Designing a minibinder for a Halobacteriales OB-fold protein

The target was the Zn-ribbon domain-containing OB-fold protein from Halobacteriales.

Target sequence: MNDGHDEFLDALESGDGYYLECTDGHGSLPPRVVCPHCGDRDLTETALPDTGSIDSYTVVHVPTPAFADEAPYVTAVADFGPVRLTGRVLADEESVEIGDEVSASVGGADESRSVVFEPR

Starting binder, the first template: GKHRRKLTLEQARRLLEGGFEQGLPEEELLYFMINVFRDFVEGNPESKEEKLREFVRLAREFAREYGYSEDIVYEFERYFRQ

In silico complex, binder last:
């Protein structure tokens, strides 16, 4: 059962992406029920900003079997305000820089769905 | 150009935490950790053991924080200590 993650991906895919915000303004992702930063249980769904910026990235050369034909590819952590997302960047390694503006969407199908970033 | 693609500790830590926080399936997370660590040590093999200990410590901390079994961390460590 991964209800929260699937719901998160569904929302993101439909353009209604969100994160969980505690009363102190910290961000987290489903299925959190407690803020990992301060322990606050009062979490509210908050609209995910339209864009974020790449914070760090790596190139995947040793992929899982499911993505063997996709390697090499870039995976990044991107800042979307109080929350960070991790996903594959839909761009060649040489065109990716820390600080690049990206939007988040969903790539793949069925059980292979995951967050992807599209350069702006 | 010949750019260093070696991650700083801070960048590697952020990537590692991001994978755990995102809730990646265990197999994907294992491969993600392998690739992050590869980039972290690239060009500096002399410090690999020290960096591996650091990474294992961080990964265990994140596994505990984000509800993963520590088996994933054990498999990661074994991959590099063969």
């Amino acid at each position: 059962m991964n209800d929260g993650h699937d719901e998160f991906l569904d929302a993101l895919e439909s353009g209604d992406g969100y994160y969980l915000e505690c009363t102190d303004g910290h961000g987290s992702l489903p299925p959190r029920v407690v803020c990992p930063h301060c322990g606050d249980r009062d979490l509210t769904e908050t609209a995910l900003p339209d864009t974020g910026s790449i914070d760090s990235y790596t190139v995947v050369h040793v992929p899982t079997p499911a993505f063997a034909d996709e390697a090499p590819y870039v995976t990044a952590v991107a800042d979307f305000g109080p929350v960070r997302l991790t996903g594959r960047v839909l761009a060649d390694e040489e065109s990716v820089e820390i600080g690049d503006e990206v939007s988040a969407s969903v790539g793949g199908a069925d059980e292979s769905r995951s967050v992807v970033f599209e350069p702006r | 150009g010949k750019h260093r693609r070696k991650l700083t500790l801070e960048q590697a830590r952020r990537l590692l935490e991001g994978g755990f926080e995102q809730g990646l399936p265990e197999e994907e997370l294992l491969y993600f950790m392998i690739n992050v660590f590869r980039d972290f040590v690239e060009g500096n093999p002399e410090s690999k053991e020290e960096k591996l200990r650091e990474f294992v410590r961080l990964a265990r901390e994140f596994a505990r924080e984000y509800g993963y079994s520590e088996d994933i961390v054990y498999e990661f460590e074994r991959y590099f200590r063969q």

Nothing was measured at the bench: all structures and effects on binding were computed predictions.

1. The first mutant carried G18Q in helix 1, and its predicted affinity was lower. Binder Gly18 had made a backbone hydrogen bond to target Thr86. Glutamine lost that bond and lay against target Val77 and Arg84, while binder Glu17 lost its salt bridge to that arginine. The added side chain probably kept the helix from approaching closely.

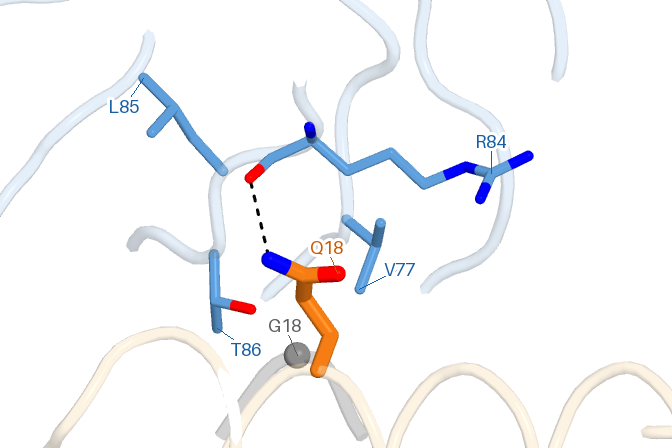
G18Q beside target Val77, Arg84 and Thr86, with the old residue in gray, the new in orange and the target's residues in blue. The close-ups each come from a single predicted structure, whose polar contacts are dashed; a bond that most other predictions lack is treated as absent in the text.

2. Pairing E50I in helix 3 with F80V in helix 4 left the modelled interaction about as strong as before. Neither position made lasting contact with the target, before or after, and the template was kept.

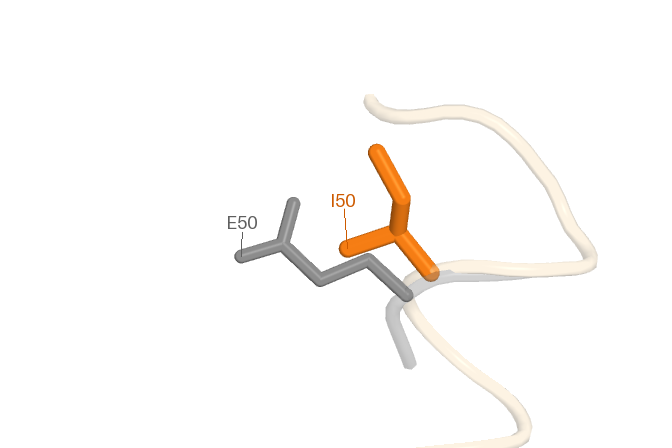
E50I, with no target residue near enough to draw.

3. With G18I in helix 1, predicted affinity was far lower. The mutant could not be placed reliably on the target, so its contacts were unknown. A bulky, branched side chain plausibly did not fit where glycine had approached target Thr86.

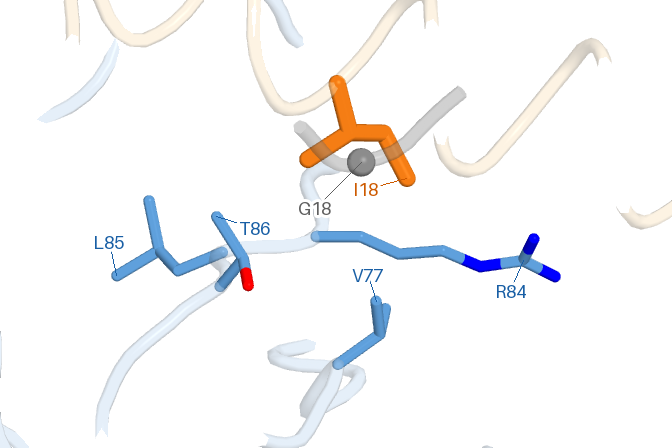
G18I with target Val77, Arg84, Leu85 and Thr86.

4. The swaps E17Y in helix 1 and N35L in helix 2 weakened the modelled interaction. Tyrosine gave up the salt bridge to target Arg84. Leucine still touched target Val60, but lacked the amide with which binder Asn35 had hydrogen-bonded to the backbone of target His61 and Val62. Either loss could have contributed.

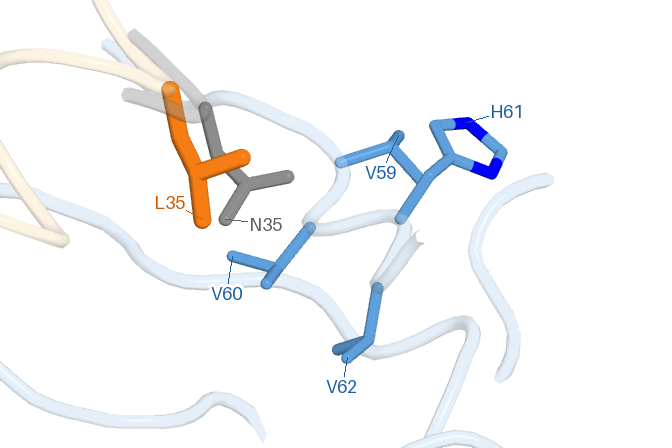
N35L with target Val60, His61 and Val62.

5. Y31L, in helix 2, made little difference to predicted affinity and was not adopted. The tyrosine had covered target Val62, Pro63 and Thr64, whereas leucine reached only Val62. A smaller hydrophobic side chain apparently sufficed.

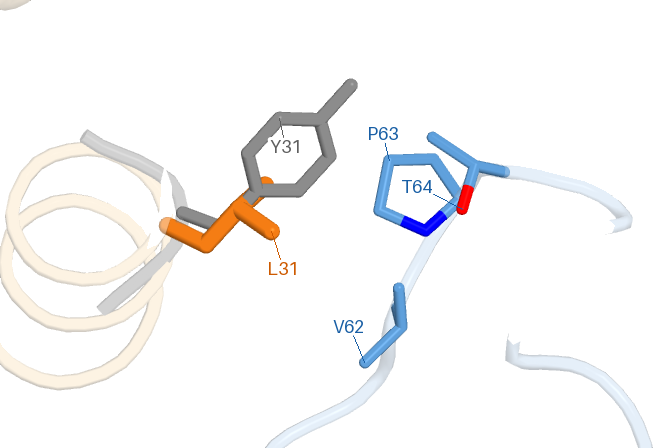
Y31L with target Val62, Pro63 and Thr64.

6. After R38P in helix 2, the modelled interaction was essentially unchanged, so the template stayed. Proline lost the arginine's contact with target His61, but backbone hydrogen bonds appeared from binder Gln11 to target Ser56 and from binder Glu21 to target Arg32. These may have offset both that loss and the strain proline usually brings to a helix.

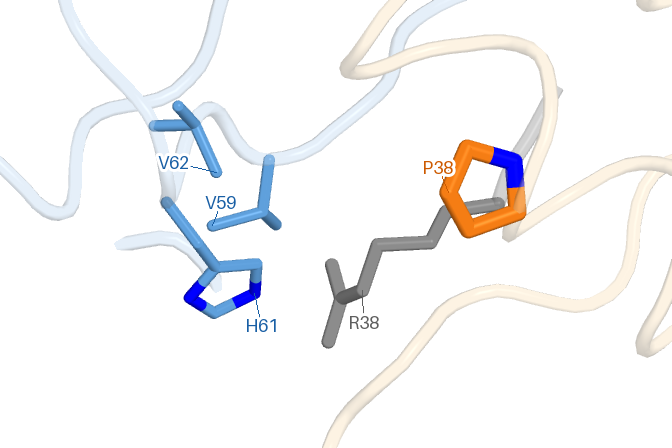
R38P with target Val59, His61 and Val62.

7. The helix 3 mutant Y66S roughly matched the template in predicted affinity and was set aside. Tyrosine had rested against target Arg32, which serine only grazed, suggesting that this ring contact contributed little.

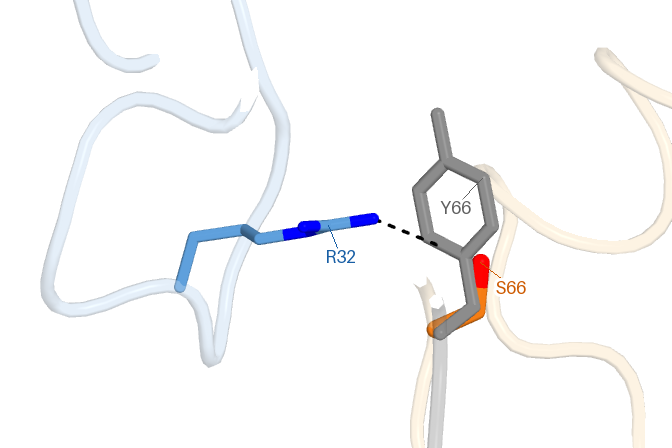
Y66S with target Arg32.

8. Combining L15V in helix 1 with E28S in helix 2 made the modelled interaction much weaker, and no dependable bound arrangement emerged. Binder Leu15 had nestled among target Ser56, Tyr57, Thr58, Ala76 and Val77, while binder Glu28 had only skimmed the surface. Valine, shorter and less suited to a helix, was the likelier cause, although neither swap was tried alone.

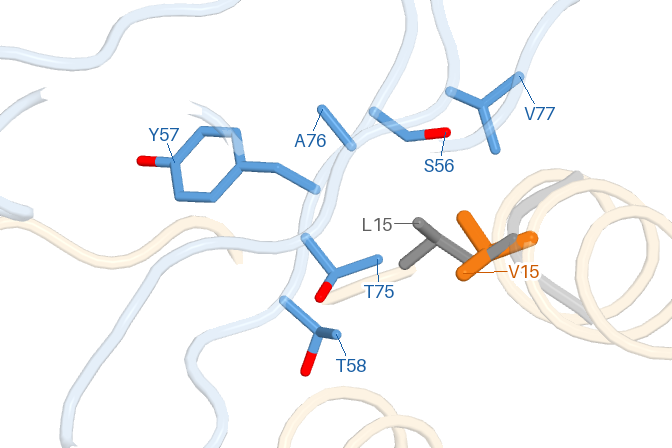
L15V with target Ser56, Tyr57, Thr58, Ala76 and Val77.

9. E17G in helix 1 left predicted affinity about level, and the template stood. The salt bridge to target Arg84 vanished, so it seemed dispensable. By inference, N35L was the more costly swap in mutant 4.

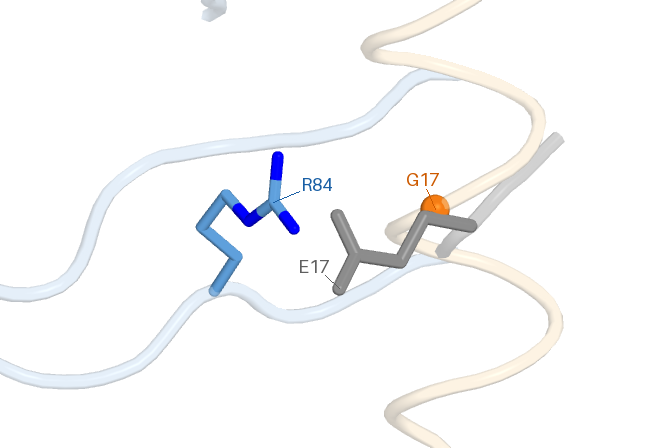
E17G with target Arg84.

10. With R14I in helix 1, the modelled interaction got stronger. Arginine had formed a salt bridge with target Asp55; isoleucine instead settled against target Ser56, Val77 and Arg84, and binder Gln11 gained a backbone hydrogen bond to that serine. Covering nonpolar surface was probably worth more than a charge pair competing with water. This mutant became the template.

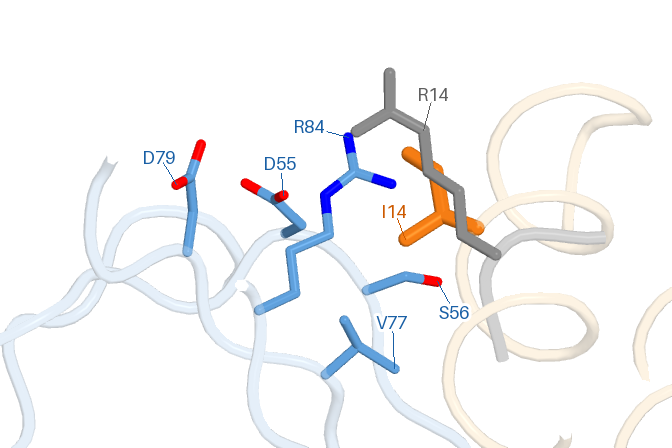
R14I with target Asp55, Ser56, Val77 and Arg84.

11. I14R in helix 1, together with E27K in helix 2, gave a much lower predicted affinity. Arginine regained its salt bridge to target Asp55 at the expense of the isoleucine contacts, and lysine hardly reached target Thr64, which the glutamate had leaned on. Undoing the previous gain presumably explained part of the drop, and the charge reversal may have added to it.

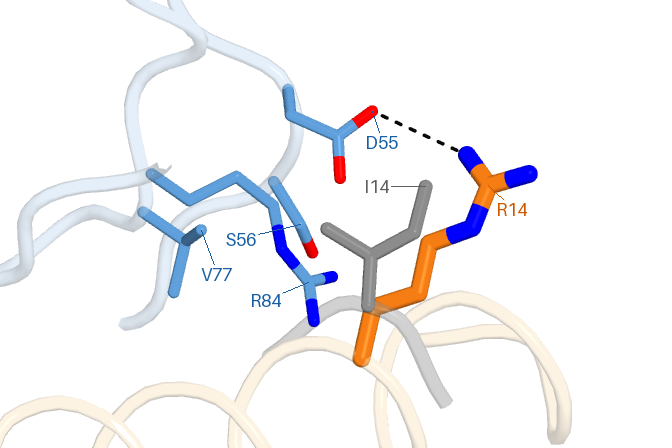
I14R with target Asp55, Ser56, Val77 and Arg84.

12. R5M in the N-terminal loop and L15F in helix 1 greatly weakened the modelled interaction. Methionine touched target Tyr57 and Ile98 but lost the arginine's hydrogen bonds to Tyr57. Phenylalanine kept the leucine's neighbours and added target Thr75, yet binder Gln11 and Gly18 lost their backbone hydrogen bonds, as though the ring had nudged the helix. The two effects could not be separated.

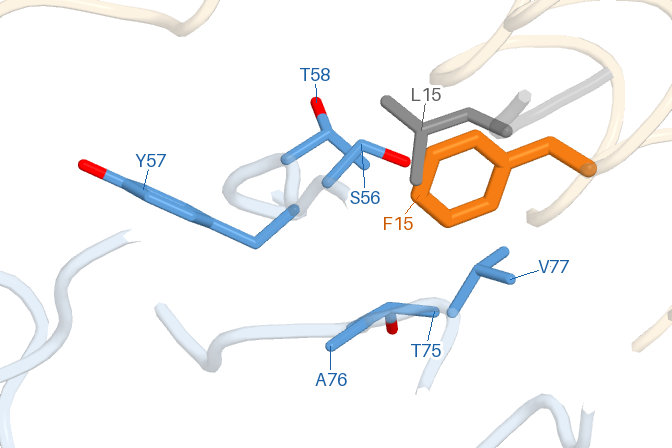
L15F with target Ser56, Tyr57, Thr75, Ala76 and Val77.

13. For G19Q in helix 1 plus D39L in helix 2, predicted affinity was far lower. Glutamine gained a hydrogen bond to target Thr75, but leucine could not replace the aspartate's bond to target Thr58. Binder Gln22 also lost its bond to the backbone of target Thr86. The broken bonds may have outweighed the new one, with either swap responsible.

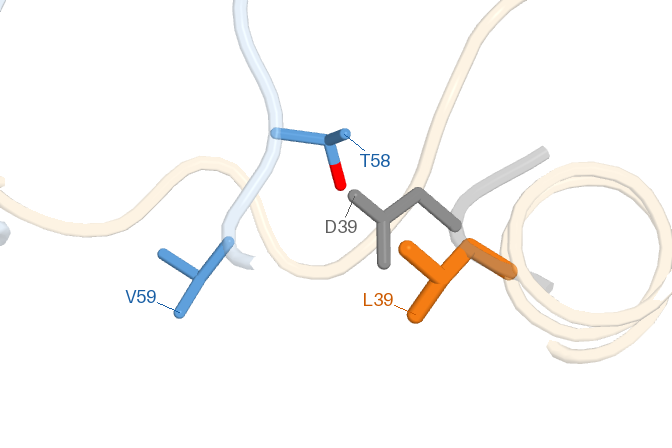
D39L with target Thr58 and Val59.

14. Q11S in helix 1 had no appreciable effect on the modelled interaction and was not carried forward. Serine kept the backbone hydrogen bond to target Ser56, which apparently did not require glutamine.

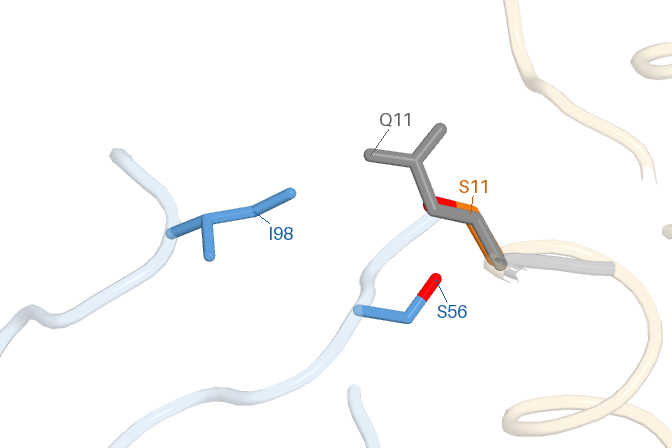
Q11S with target Ser56 and Ile98.

15. A mutant with K2P in the N-terminal loop and F32Y in helix 2 had higher predicted affinity. Binder position 2 had no persistent target contact in either form. The ring at position 32 stayed against target Thr75 and traded Thr58 for Thr86, while binder Phe20 and Glu21 gained backbone hydrogen bonds to target Arg32. Tyrosine may suit these partly polar threonines, though a contribution from proline could not be excluded. Both swaps entered the template.

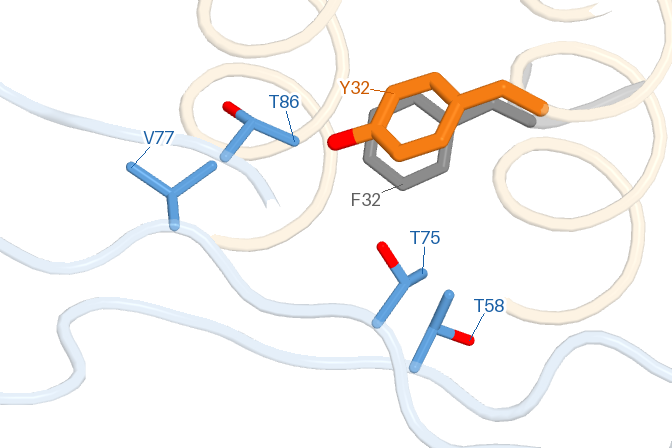
F32Y with target Thr58, Thr75 and Thr86.

16. When helix 1 received G18A and E21D, the modelled interaction got weaker. Aspartate preserved the backbone hydrogen bond to target Arg32. Alanine touched target Val77, but the hydrogen bonds from binder positions 18 and 22 to target Thr86 disappeared. Read alongside mutants 1 and 3, this suggested that even a methyl group crowded position 18.

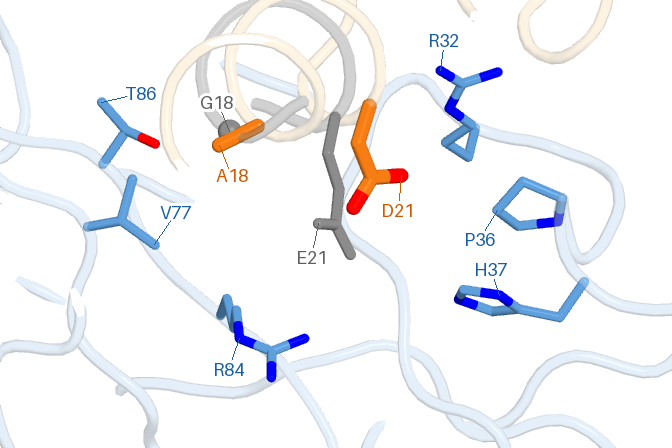
G18A and E21D with target Arg32, Val77 and Thr86.

17. L7I in the N-terminal loop with Y32Q in helix 2 lowered predicted affinity. Binder position 7 only brushed the target either way, whereas glutamine gave up most of the ring's contact with target Thr75 and Thr86. Losing that broad aromatic face was the more plausible explanation, though it was not isolated.

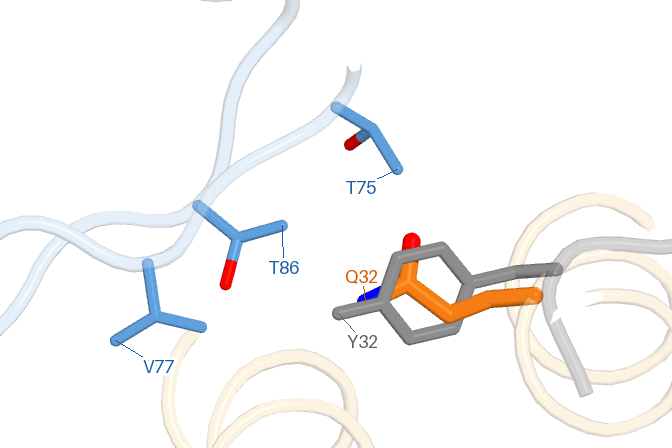
Y32Q with target Thr75, Val77 and Thr86.

18. With R5M in the N-terminal loop and F20R in helix 1, the modelled interaction became far weaker, and the binder's placement was too uncertain to read. In the template, binder Arg5 had hydrogen-bonded to target Tyr57, and binder Phe20 had made a backbone bond to target Arg32. Both mutants containing R5M fared very poorly, which implicated the arginine without proving its role.

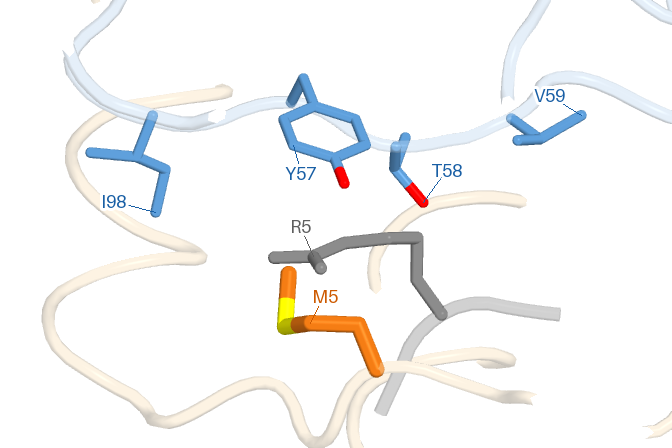
R5M laid onto the template's pose, with target Tyr57, Thr58, Val59 and Ile98.

19. S47Q in a loop and E65K in helix 3 raised predicted affinity. Binder position 47 formed no stable contact before or after. Glutamate had scarcely reached target Pro36 and His37, but lysine lay along both and hydrogen-bonded to the histidine. Its longer chain and donor tip probably accounted for the gain, although the swaps were only tried together. Both were kept.

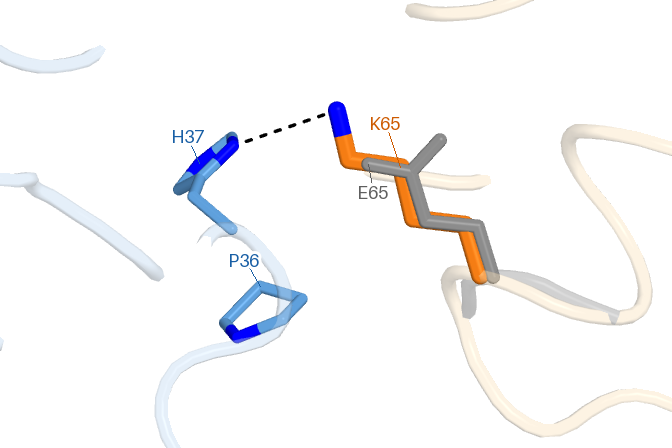
E65K with target Pro36 and His37.

Mutant 19 was the best design overall. It carried K2P, R14I, F32Y, S47Q and E65K, and its predicted affinity was far higher than that of the starting binder.

Final sequence: GPHRRKLTLEQARILLEGGFEQGLPEEELLYYMINVFRDFVEGNPEQKEEKLREFVRLAREFARKYGYSEDIVYEFERYFRQ

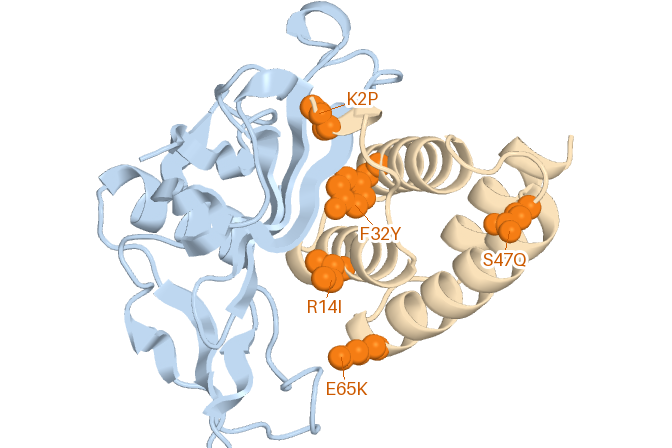
The final complex, with the target in pale blue, the binder in pale orange and side chains that differ from the start as orange spheres.

Against this target, the predictions favored a closely fitting helix 1. That meant a hydrophobic isoleucine at binder position 14 against target Ser56 and Val77, leucine at 15 against target Ser56 to Thr58, and glycine at 18, which joined binder Gln22 in hydrogen-bonding to target Thr86.

Elsewhere, as at position 15, the evidence came from paired swaps and was less certain. In helix 2, the predictions favored an aromatic ring at 32, preferably tyrosine, over target Thr75 and Thr86. They also favored short polar side chains: binder Asn35 for the backbone of target His61 and Val62, and binder Asp39 for target Thr58. Long hydrogen-bond donors suited binder position 5, where arginine met target Tyr57, and position 65, where lysine met target His37.

The predictions argued against adding a side chain at binder position 18 and, more tentatively, against resizing Leu15 or making positions 5, 35 and 39 nonpolar. Binder positions 11, 17, 31, 38 and 66 tolerated the single swaps tried, and the salt bridges to target Asp55 and Arg84 could be given up without lowering predicted affinity.